User: An exposed phenylalanine, right after a glycine at a helix end, stands out on this target. What is the protein, and what faces that spot?

Advisor: It is an acyl carrier protein from Pseudomonas, of the family that carries growing fatty acid chains. The phenylalanine lies among greasy, polar and acidic neighbors, and a nanobody's three binding loops (CDRs) cover them. Every structure here is model-generated and every binding effect is predicted by scoring those modelled interfaces; nothing is measured.

User: Here are the sequences, each numbered straight along its chain.

Target: MNLAPNFPEDLAMQQLLQLLHEEIGLPEHKTLRLETAINLDLDCDGAEANQLMEALEQGFAVDLNDYDAYRYFQPPVFDVFLKNRAKGRGDKLPLTIGMLYLAIKAQRWDTQTLENL

Starting nanobody: QVQLVESGGGLVQAGGSLRLSCAASGSISSIPLAGWYRQAPGKQRELVAAITLFGLEEYADSVKGRFTISRDNAKNTVYLQMNSLKPGDTAVYYCNLREAIGGEFYDYWGQGTQVTVSS

The two are predicted to dock like this:
């Protein structure tokens, strides 16, 4: 696992990278960047994303009240059938390592702030 | 129903040490954030130290290097080791445990324990 030089070197980033490795796996050959999108570049799916975001809330005390998974991931197939619509069926926005890190540091997900980095 | 039992306060000479404990009882599933706050007479309650479930720690500048927070997740207990105590550390110390339910945080507070540091 190779990291771009601008990665923070604090415990929060170390723990985030460990969590990402454990929950979705990290590529051995690819240089990770803060702009690397877990949903677009690392094949994180909706189920893995749910587990990851729960860990942010439970392990890092991140307030997820403003988090909307449908901005980044397709809803579960079962939910689509029951609701007869798929929220966020268009292009998905990137959910980046940098966004996750900043949410941990702030202990809060703020969609407007994080999407305008 | 969650109850917090605080212990470890008291009177101590400047330069001394105390260890505060706060144990949660009852049905509580997970505590994303646990910490200690203090309030001196005539002042606002302030954060002293906090620790996340995964071990990220935060300290007030006035206690860095002297106080250490830790937690025992199996016992739902948080500790504050207070070394090199100063008269300015005199306050009522309150345990705070934050539980996450349904995407919302809910705080539990202890009744407070007095710490008095004499010259």
């Amino acid at each position: 696992m190779n990291l771009a030089p601008n990665f923070p070197e604090d415990l929060a980033m170390q723990q985030l990278l460990q969590l990402l490795h454990e929950e979705i796996g990290l590529p051995e050959h690819k240089t990770l960047r803060l702009e690397t999108a877990i949903n677009l570049d690392l094949d994180c799916d909706g189920a893995e994303a749910n587990q990851l975001m729960e860990a942010l809330e439970q392990g890092f005390a991140v307030d997820l009240n403003d988090y909307d998974a449908y901005r980044y991931f397709q809803p579960p197939v079962f939910d689509v059938f029951l609701k007869n619509r798929a929220k966020g069926r268009g292009d998905k926005l990137p959910l980046t390592i940098g966004m996750l890190y900043l949410a941990i540091k702030a202990q809060r997900w703020d969609t407007q702030t994080l999407e305008n980095l | 129903q969650v109850q917090l039992v605080e212990s470890g306060g008291g009177l101590v000479q400047a330069g001394g040490s105390l260890r505060l404990s706060c144990a949660a009882s009852g049905s509580i599933s997970s505590i994303p954030l646990a910490g200690w706050y203090r309030q001196a007479p005539g002042k606002q309650r302030e954060l002293v130290a906090a620790i996340t479930l995964f071990g990220l720690e935060e300290y007030a500048d006035s206690v860095k290097g002297r106080f250490t927070i830790s937690r025992d997740n199996a016992k739902n207990t948080v500790y504050l080791q207070m070394n090199s105590l100063k008269p300015g550390d005199t306050a009522v110390y309150y345990c705070n445990l934050r539980e996450a339910i349904g995407g919302e945080f809910y705080d539990y507070w202890g009744q407070g324990t007095q710490v008095t540091v004499s010259s």

User: Take T52V + L53R + E58N, all in CDR2. Thr52's side chain hydrogen-bonds to the target's Gly59 backbone and touches Phe60; Leu53 lies against the target's Gln58 and Gly59, with a backbone hydrogen bond to Gly59; Glu58 has no steady contact. Could this weaken the interaction with the target?

Advisor: Yes, a large predicted weakening, so the start remains the incumbent. The model finds no trustworthy placement, leaving no new contacts to read. Valine can't make Thr52's side-chain hydrogen bond, but whether that is the cause can't be told from three joint replacements.

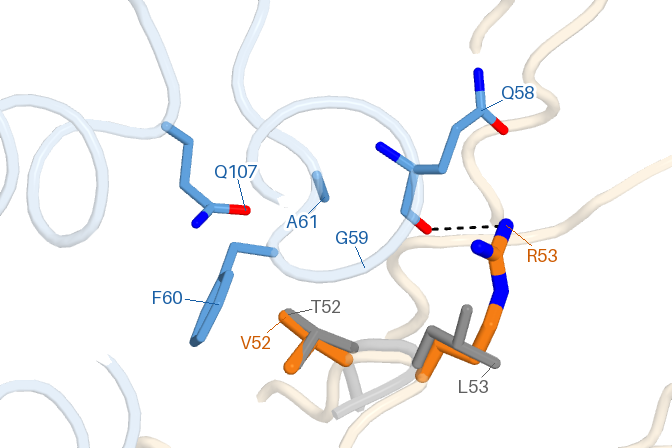
T52V and L53R near the target's Gln58, Gly59 and Phe60, with old side chains gray, new ones orange and target residues blue. Throughout, dashed lines are the polar contacts of just the one model drawn; the discussion ignores those that don't recur across predictions.

User: What's the binding outcome of L33I + T52V + L56Y? Leu33, in CDR1, rests on the target's Ala61. Thr52 has the contacts you know, and Leu56, in CDR2, sits against the target's Leu11, Ala12 and Phe60.

Advisor: A large reduction, by prediction, and the incumbent stays. Again the modelled complex is too uncertain to give contacts. Tyrosine is bulkier and more polar than leucine, which may suit that greasy patch poorly, though the other two replacements could share the blame.

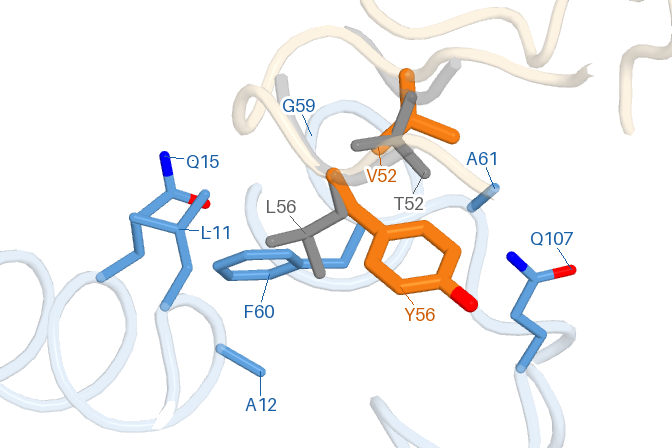
L56Y and T52V, laid onto the earlier design's pose, near the target's Leu11, Ala12 and Phe60.

User: Classify P32V + T52V as affinity-enhancing, affinity-reducing or neutral. Pro32, in CDR1, touches the target's Gln58 and Ala61; Thr52 still bonds to Gly59 and meets Phe60.

Advisor: Affinity-reducing, and predicted to be strongly so. The incumbent is unchanged. No reliable interface comes out of the model, and the starting contacts don't explain why two such modest replacements fare so badly.

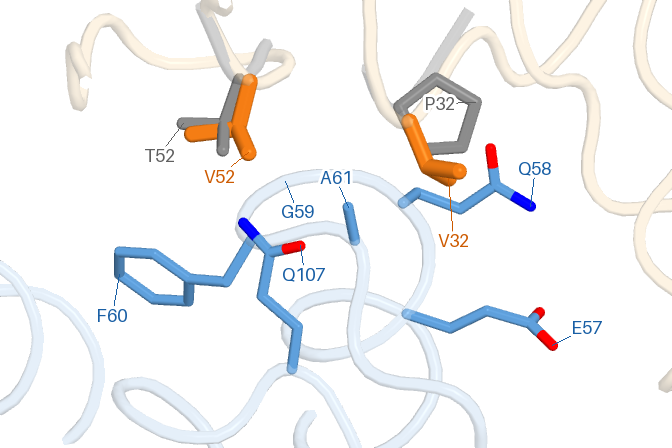
P32V and T52V, laid onto the earlier design's pose, near the target's Gln58, Phe60 and Ala61.

User: Is L53Q + F54S + G103R a neutral change as far as binding goes? Leu53 lies on the target's Gln58 and Gly59. Phe54, beside it, covers the target's Gly59 and Phe60, and its backbone hydrogen-bonds to Gln15 and Gly59. Gly103, in CDR3, only grazes the target's Glu57 and Asn65.

Advisor: No, it's predicted to be strongly detrimental, and the incumbent holds. The binder's position can't be modelled with any certainty. Serine is probably too small to cover what Phe54 covers, but the round doesn't isolate that loss.

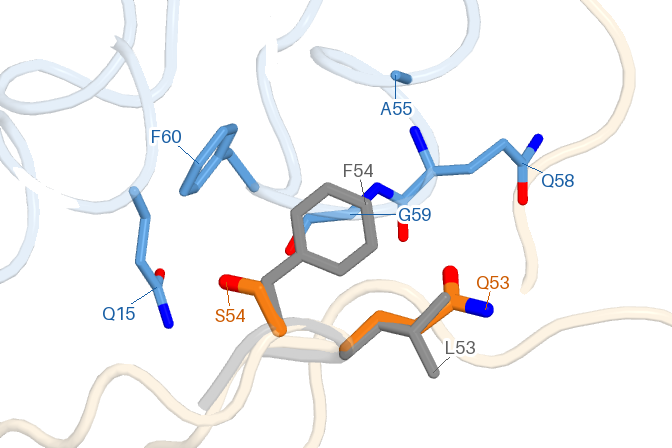
F54S and L53Q, laid onto the earlier design's pose, near the target's Gln15, Gly59 and Phe60.

User: Could S30T + F54Y + G103A weaken the interaction? Ser30, in CDR1, hydrogen-bonds to the target's Gln58. Phe54 and Gly103 are as before.

Advisor: Yes, a marked loss is expected, and the incumbent stays. The model can't settle on a binding arrangement. Tyrosine keeps the aromatic ring and adds a hydroxyl, so the known contacts offer no clear explanation.

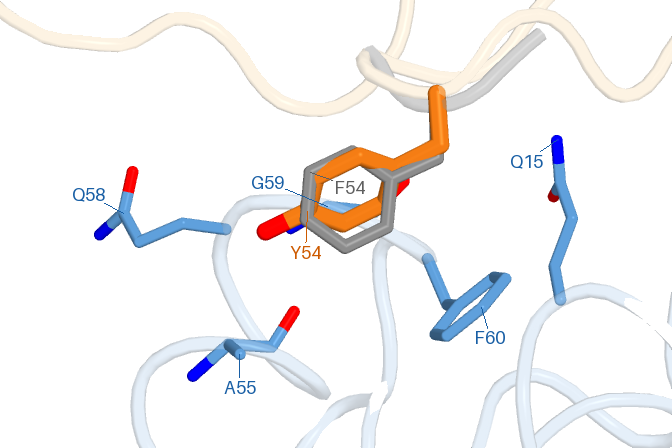
F54Y, laid onto the earlier design's pose, near the target's Gln15, Gly59 and Phe60.

User: What's the outcome of G103T + E104S + F105Y, all in CDR3? Gly103 and Glu104 both make only slight contact with the target's Glu57 and Asn65, while Phe105 nestles against Glu57, Ala61, Val62 and Asp63.

Advisor: A large predicted reduction; nothing is carried forward. The new interface is unresolved. Since the ring at 105 is retained, lost aromaticity can't be the reason, and the contacts suggest no other.

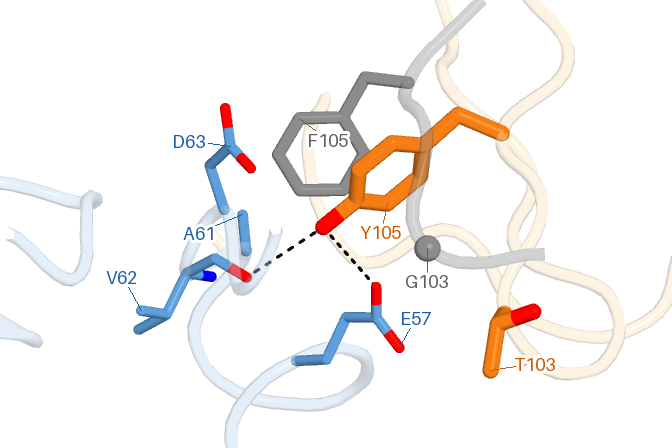
F105Y and G103T near the target's Glu57, Ala61, Val62 and Asp63.

User: Classify F54Y + A100S + F105T. Phe54 covers the target's Gly59 and Phe60, Ala100 in CDR3 touches Glu57, and Phe105 spans Glu57 to Asp63.

Advisor: Affinity-reducing, with a large predicted drop. The incumbent remains the starting design. No dependable pose emerges. Threonine lacks the broad ring that Phe105 lays on the target, a plausible loss, though not one this trio can prove.

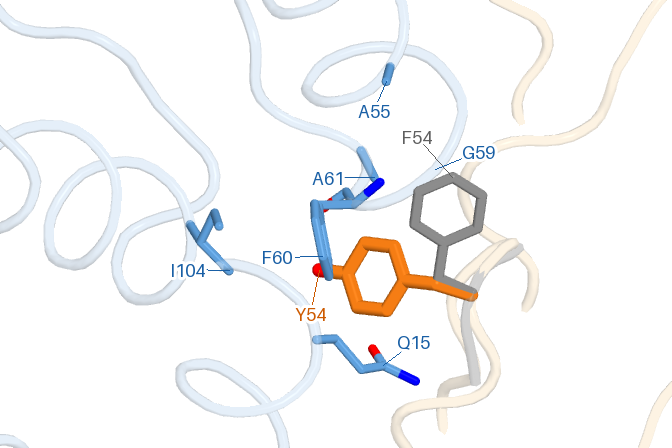
F54Y, laid onto the earlier design's pose, near the target's Gln15, Gly59 and Phe60.

User: Is L33Q + L53R neutral for binding? Leu33 rests on the target's Ala61, and Leu53 on Gln58 and Gly59.

Advisor: No, it's detrimental, again by a wide predicted margin, so the incumbent stands. Where the binder would sit is unclear. Both replacements swap a greasy side chain for a polar one, but the contacts don't show whether that is the problem.

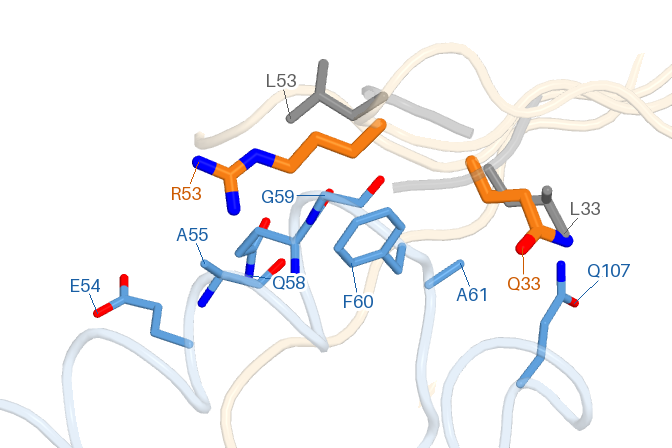
L53R and L33Q, laid onto the earlier design's pose, near the target's Gln58, Gly59 and Ala61.

User: Could P32V + L53R + E58N weaken the interaction? Pro32 touches the target's Gln58 and Ala61, Leu53 touches Gln58 and Gly59, and Glu58 has no steady partner.

Advisor: Unlikely; it is predicted to strengthen it. This becomes the incumbent, carrying Val32, Arg53 and Asn58 forward. Val32 keeps both of Pro32's contacts. Arg53 still lies along Gln58 and Gly59, without the earlier backbone hydrogen bond, and Asn58 remains without a steady contact. Arginine's long, polar side chain may suit Gln58, but the gain belongs to the set.

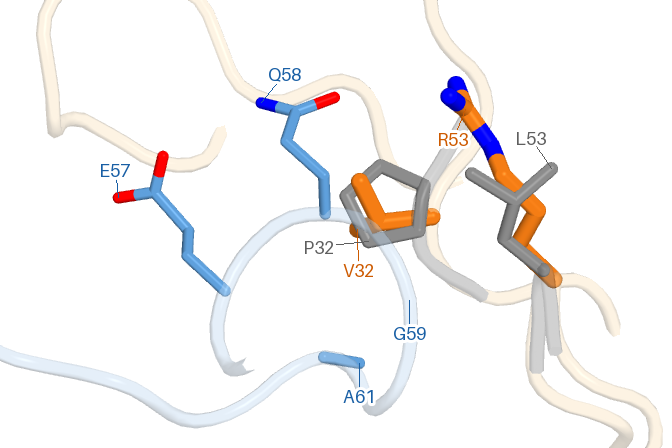
P32V and L53R near the target's Gln58, Gly59 and Ala61.

User: What's the outcome of T52V + A100S on that incumbent? Thr52 hydrogen-bonds to the target's Gly59 backbone and touches Phe60; Ala100 touches Glu57.

Advisor: An improvement, as predicted, and the pair joins the incumbent. Val52 gives up the hydrogen bond but lies against Gly59 and Phe60. Ser100 hydrogen-bonds to the target's Glu57 and Gln58, something alanine's side chain can't do. That may help, though the two effects aren't separated.

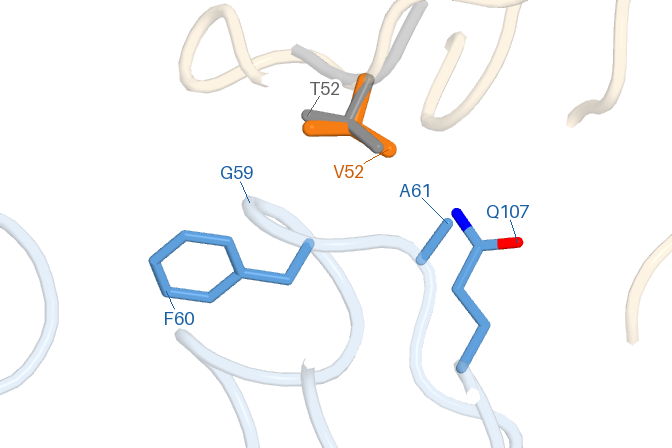
T52V near the target's Gly59, Phe60 and Ala61.

User: Classify L56T + S100Y + E104Q. Leu56 sits on the target's Leu11, Ala12 and Phe60, Ser100 hydrogen-bonds to Glu57 and Gln58, and Glu104 brushes Asn65.

Advisor: Affinity-reducing, by prediction; the incumbent stays. Thr56 trades the greasy contacts for a hydrogen bond to the target's Gln15. Tyr100 touches Glu57 and Gln58 but hydrogen-bonds only to Glu57, and Gln104 has no steady contact. Ser30 and Arg53 also lose their hydrogen bonds to Gln58, and Val52 its contact with Gly59. Lost greasy contact at 56 is one likely factor among several.

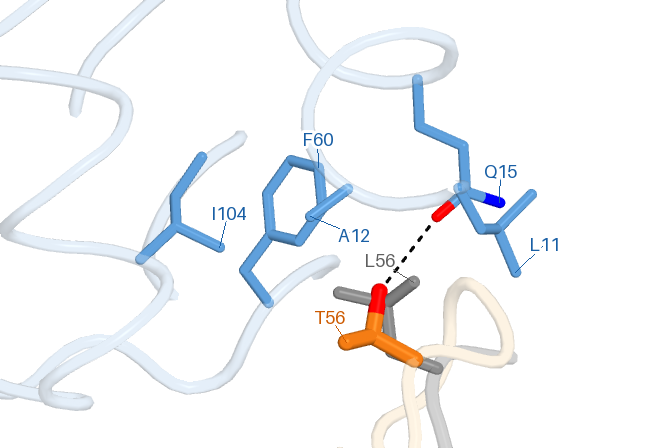
L56T near the target's Leu11, Ala12, Gln15 and Phe60.

User: Is S100N + E104S neutral? Ser100 hydrogen-bonds to the target's Glu57 and Gln58; Glu104 barely reaches Asn65.

Advisor: No, it's predicted to be detrimental, and the incumbent is kept. Asn100 rests against both Glu57 and Gln58 but hydrogen-bonds only to Glu57, while Ser104 finds no steady partner. The missing hydrogen bond to Gln58 may account for part of the loss.

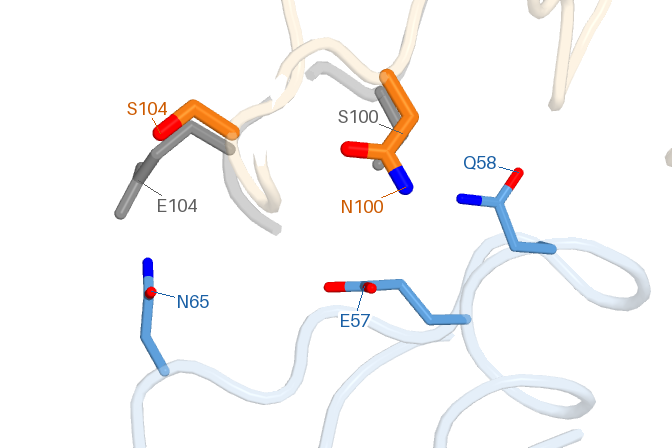
S100N and E104S near the target's Glu57, Gln58 and Asn65.

User: Could V32P + V52T + R53I weaken the interaction? The first two restore starting residues. Val32 touches the target's Gln58 and Ala61, Val52 touches Gly59 and Phe60, and Arg53 hydrogen-bonds to Gln58 and, through its backbone, to Gly59.

Advisor: Yes, by a large predicted margin, so the incumbent holds. The model loses any clear view of the interface. Isoleucine's side chain can't hydrogen-bond to Gln58 as arginine does, a possible cause that the other reversals blur.

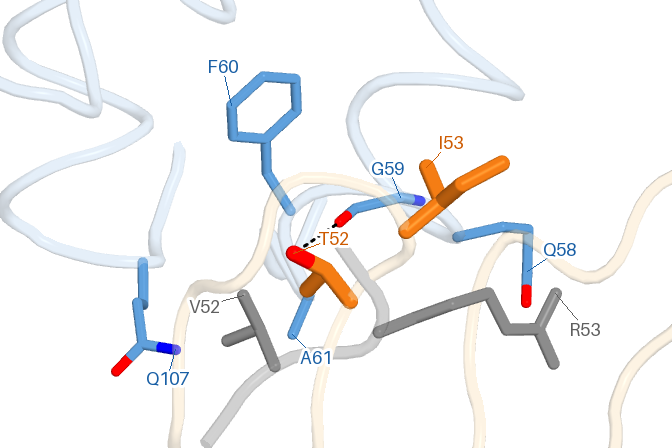
V52T and R53I near the target's Gln58, Gly59 and Phe60.

User: What's the outcome of R53D + F54L + G103S? Arg53 engages the target's Gln58 and Gly59, Phe54 covers Gly59 and Phe60 with backbone hydrogen bonds to Gln15 and Gly59, and Gly103 skims Glu57 and Asn65.

Advisor: A steep predicted reduction, with no change of incumbent. The variant's contacts can't be read. Aspartate puts a negative charge where arginine was positive, likely a poor match for a site with acidic residues, but Phe54 is gone too.

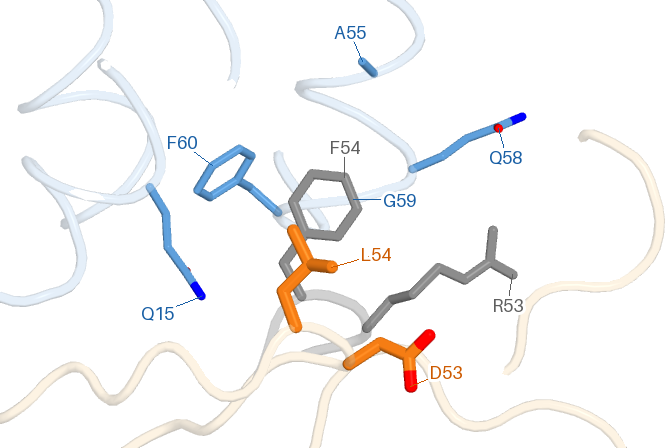
F54L and R53D near the target's Gln15, Gln58, Gly59 and Phe60.

User: Classify V52I + F54W + E104K. Val52 touches the target's Gly59 and Phe60, Phe54 is as just described, and Glu104 brushes Asn65.

Advisor: Affinity-reducing, and strongly so by prediction; the incumbent survives. This time the contacts are readable. Trp54 keeps the backbone hydrogen bonds and reaches the target's Leu19 and Ala55 as well as Gly59 and Phe60. Ile52 shifts to Phe60 and Ala61, Lys104 just grazes Glu57, and Arg53 loses its backbone hydrogen bond to Gly59. The added bulk may disturb CDR2, yet these contacts don't explain so large a drop.

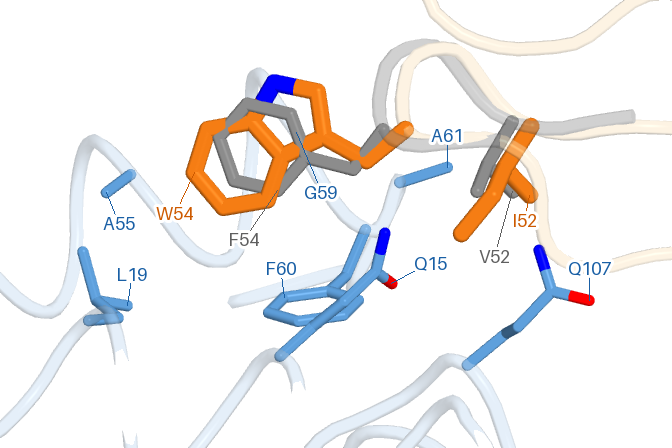
F54W and V52I near the target's Leu19, Gly59, Phe60 and Ala61.

User: Is I28T + L33Q + F54R neutral? Ile28, in CDR1, has no steady contact, Leu33 only lightly meets the target's Ala61 and Gln107, and Phe54 covers Gly59 and Phe60.

Advisor: No, it's beneficial, according to the prediction, and all three replacements enter the incumbent. Arg54 forms a salt bridge with the target's Glu22, hydrogen-bonds to Gln15, and lies along Leu19, Gly59 and Phe60, keeping the backbone bond to Gly59. Gln33 rests on Ala61 and hydrogen-bonds to Gln107; Thr28 stays without a steady contact. Ser30's hydrogen bond to Gln58 and Phe105's contact with Glu57 disappear. The opposite charges of Arg54 and Glu22 probably help, but the round doesn't isolate them.

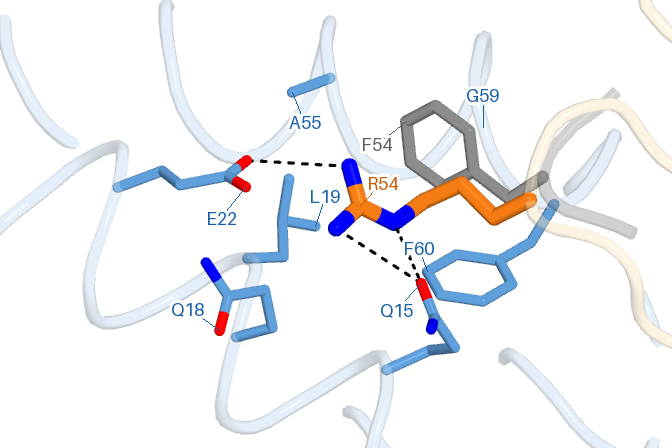
F54R near the target's Gln15, Leu19, Glu22 and Phe60.

User: Could R53K + G103E + E104G weaken the interaction? Arg53 hydrogen-bonds to the target's Gln58 and lies on Gly59, with a backbone bond there too; Gly103 and Glu104 make only slight contacts.

Advisor: Unlikely; it is predicted to stay similar, so the incumbent isn't replaced. Lys53 reproduces all of Arg53's contacts, plausibly because it is also long and positively charged. Glu103 has no steady contact, Gly104 grazes Glu57, and Phe105 touches Glu57 again.

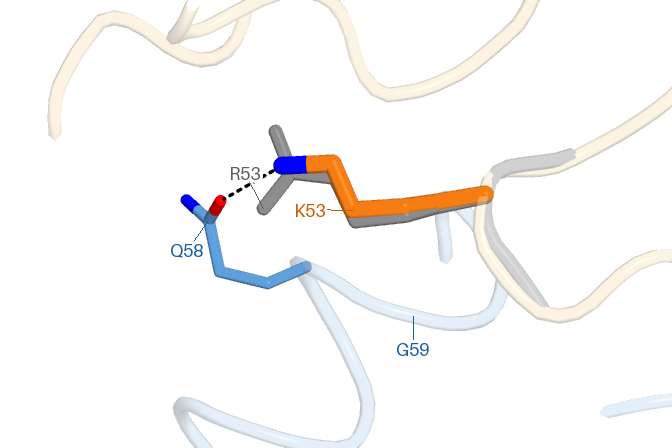
R53K near the target's Gln58 and Gly59.

User: So which design ends up best?

Advisor: The incumbent with T28, V32, Q33, V52, R53, R54, N58 and S100, predicted to be far better than the start.

Final design: QVQLVESGGGLVQAGGSLRLSCAASGSTSSIVQAGWYRQAPGKQRELVAAIVRRGLENYADSVKGRFTISRDNAKNTVYLQMNSLKPGDTAVYYCNLRESIGGEFYDYWGQGTQVTVSS

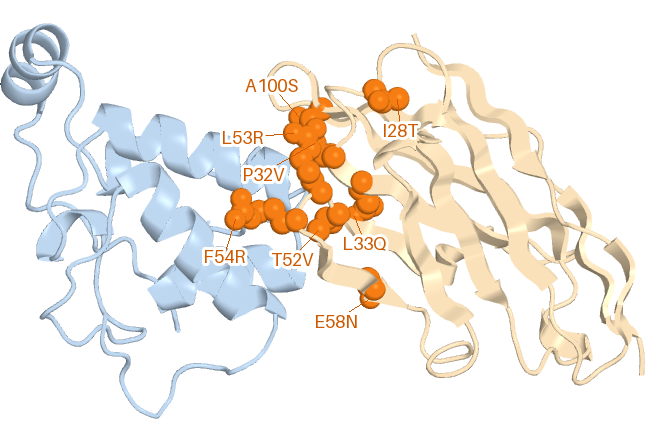
The whole final complex, with the target pale blue, the binder pale orange and the side chains that differ from the start shown as orange spheres.

User: What does this target want from a binder?

Advisor: The predictions favor a CDR2 that is both greasy and positively charged. Position 56 favors leucine against the target's Leu11, Ala12 and Phe60; tyrosine and threonine appear only in losing sets. Position 52 favors small, greasy valine beside Phe60, though valine also sits in early losing sets, so its partners matter. At 53, a long positive side chain suits Gln58 and Gly59: lysine looks interchangeable with arginine, while aspartate and isoleucine are doubtful. At 54, arginine can pair with Glu22 and still cover Phe60; serine, tyrosine, leucine and tryptophan all come with large predicted losses, never tested alone.

In CDR1, valine at 32 and glutamine at 33 serve Ala61, with Gln107 in glutamine's reach, though each also appears in a losing set. In CDR3, a small hydroxyl at 100 suits Glu57 better than the bulkier tyrosine or asparagine seem to, and phenylalanine at 105 is worth keeping against Ala61, Val62 and Asp63. Positions 103 and 104 touch little, and their replacements give no clear lesson. Above all, avoid judging a replacement apart from its companions: several here fail in one set and succeed in another.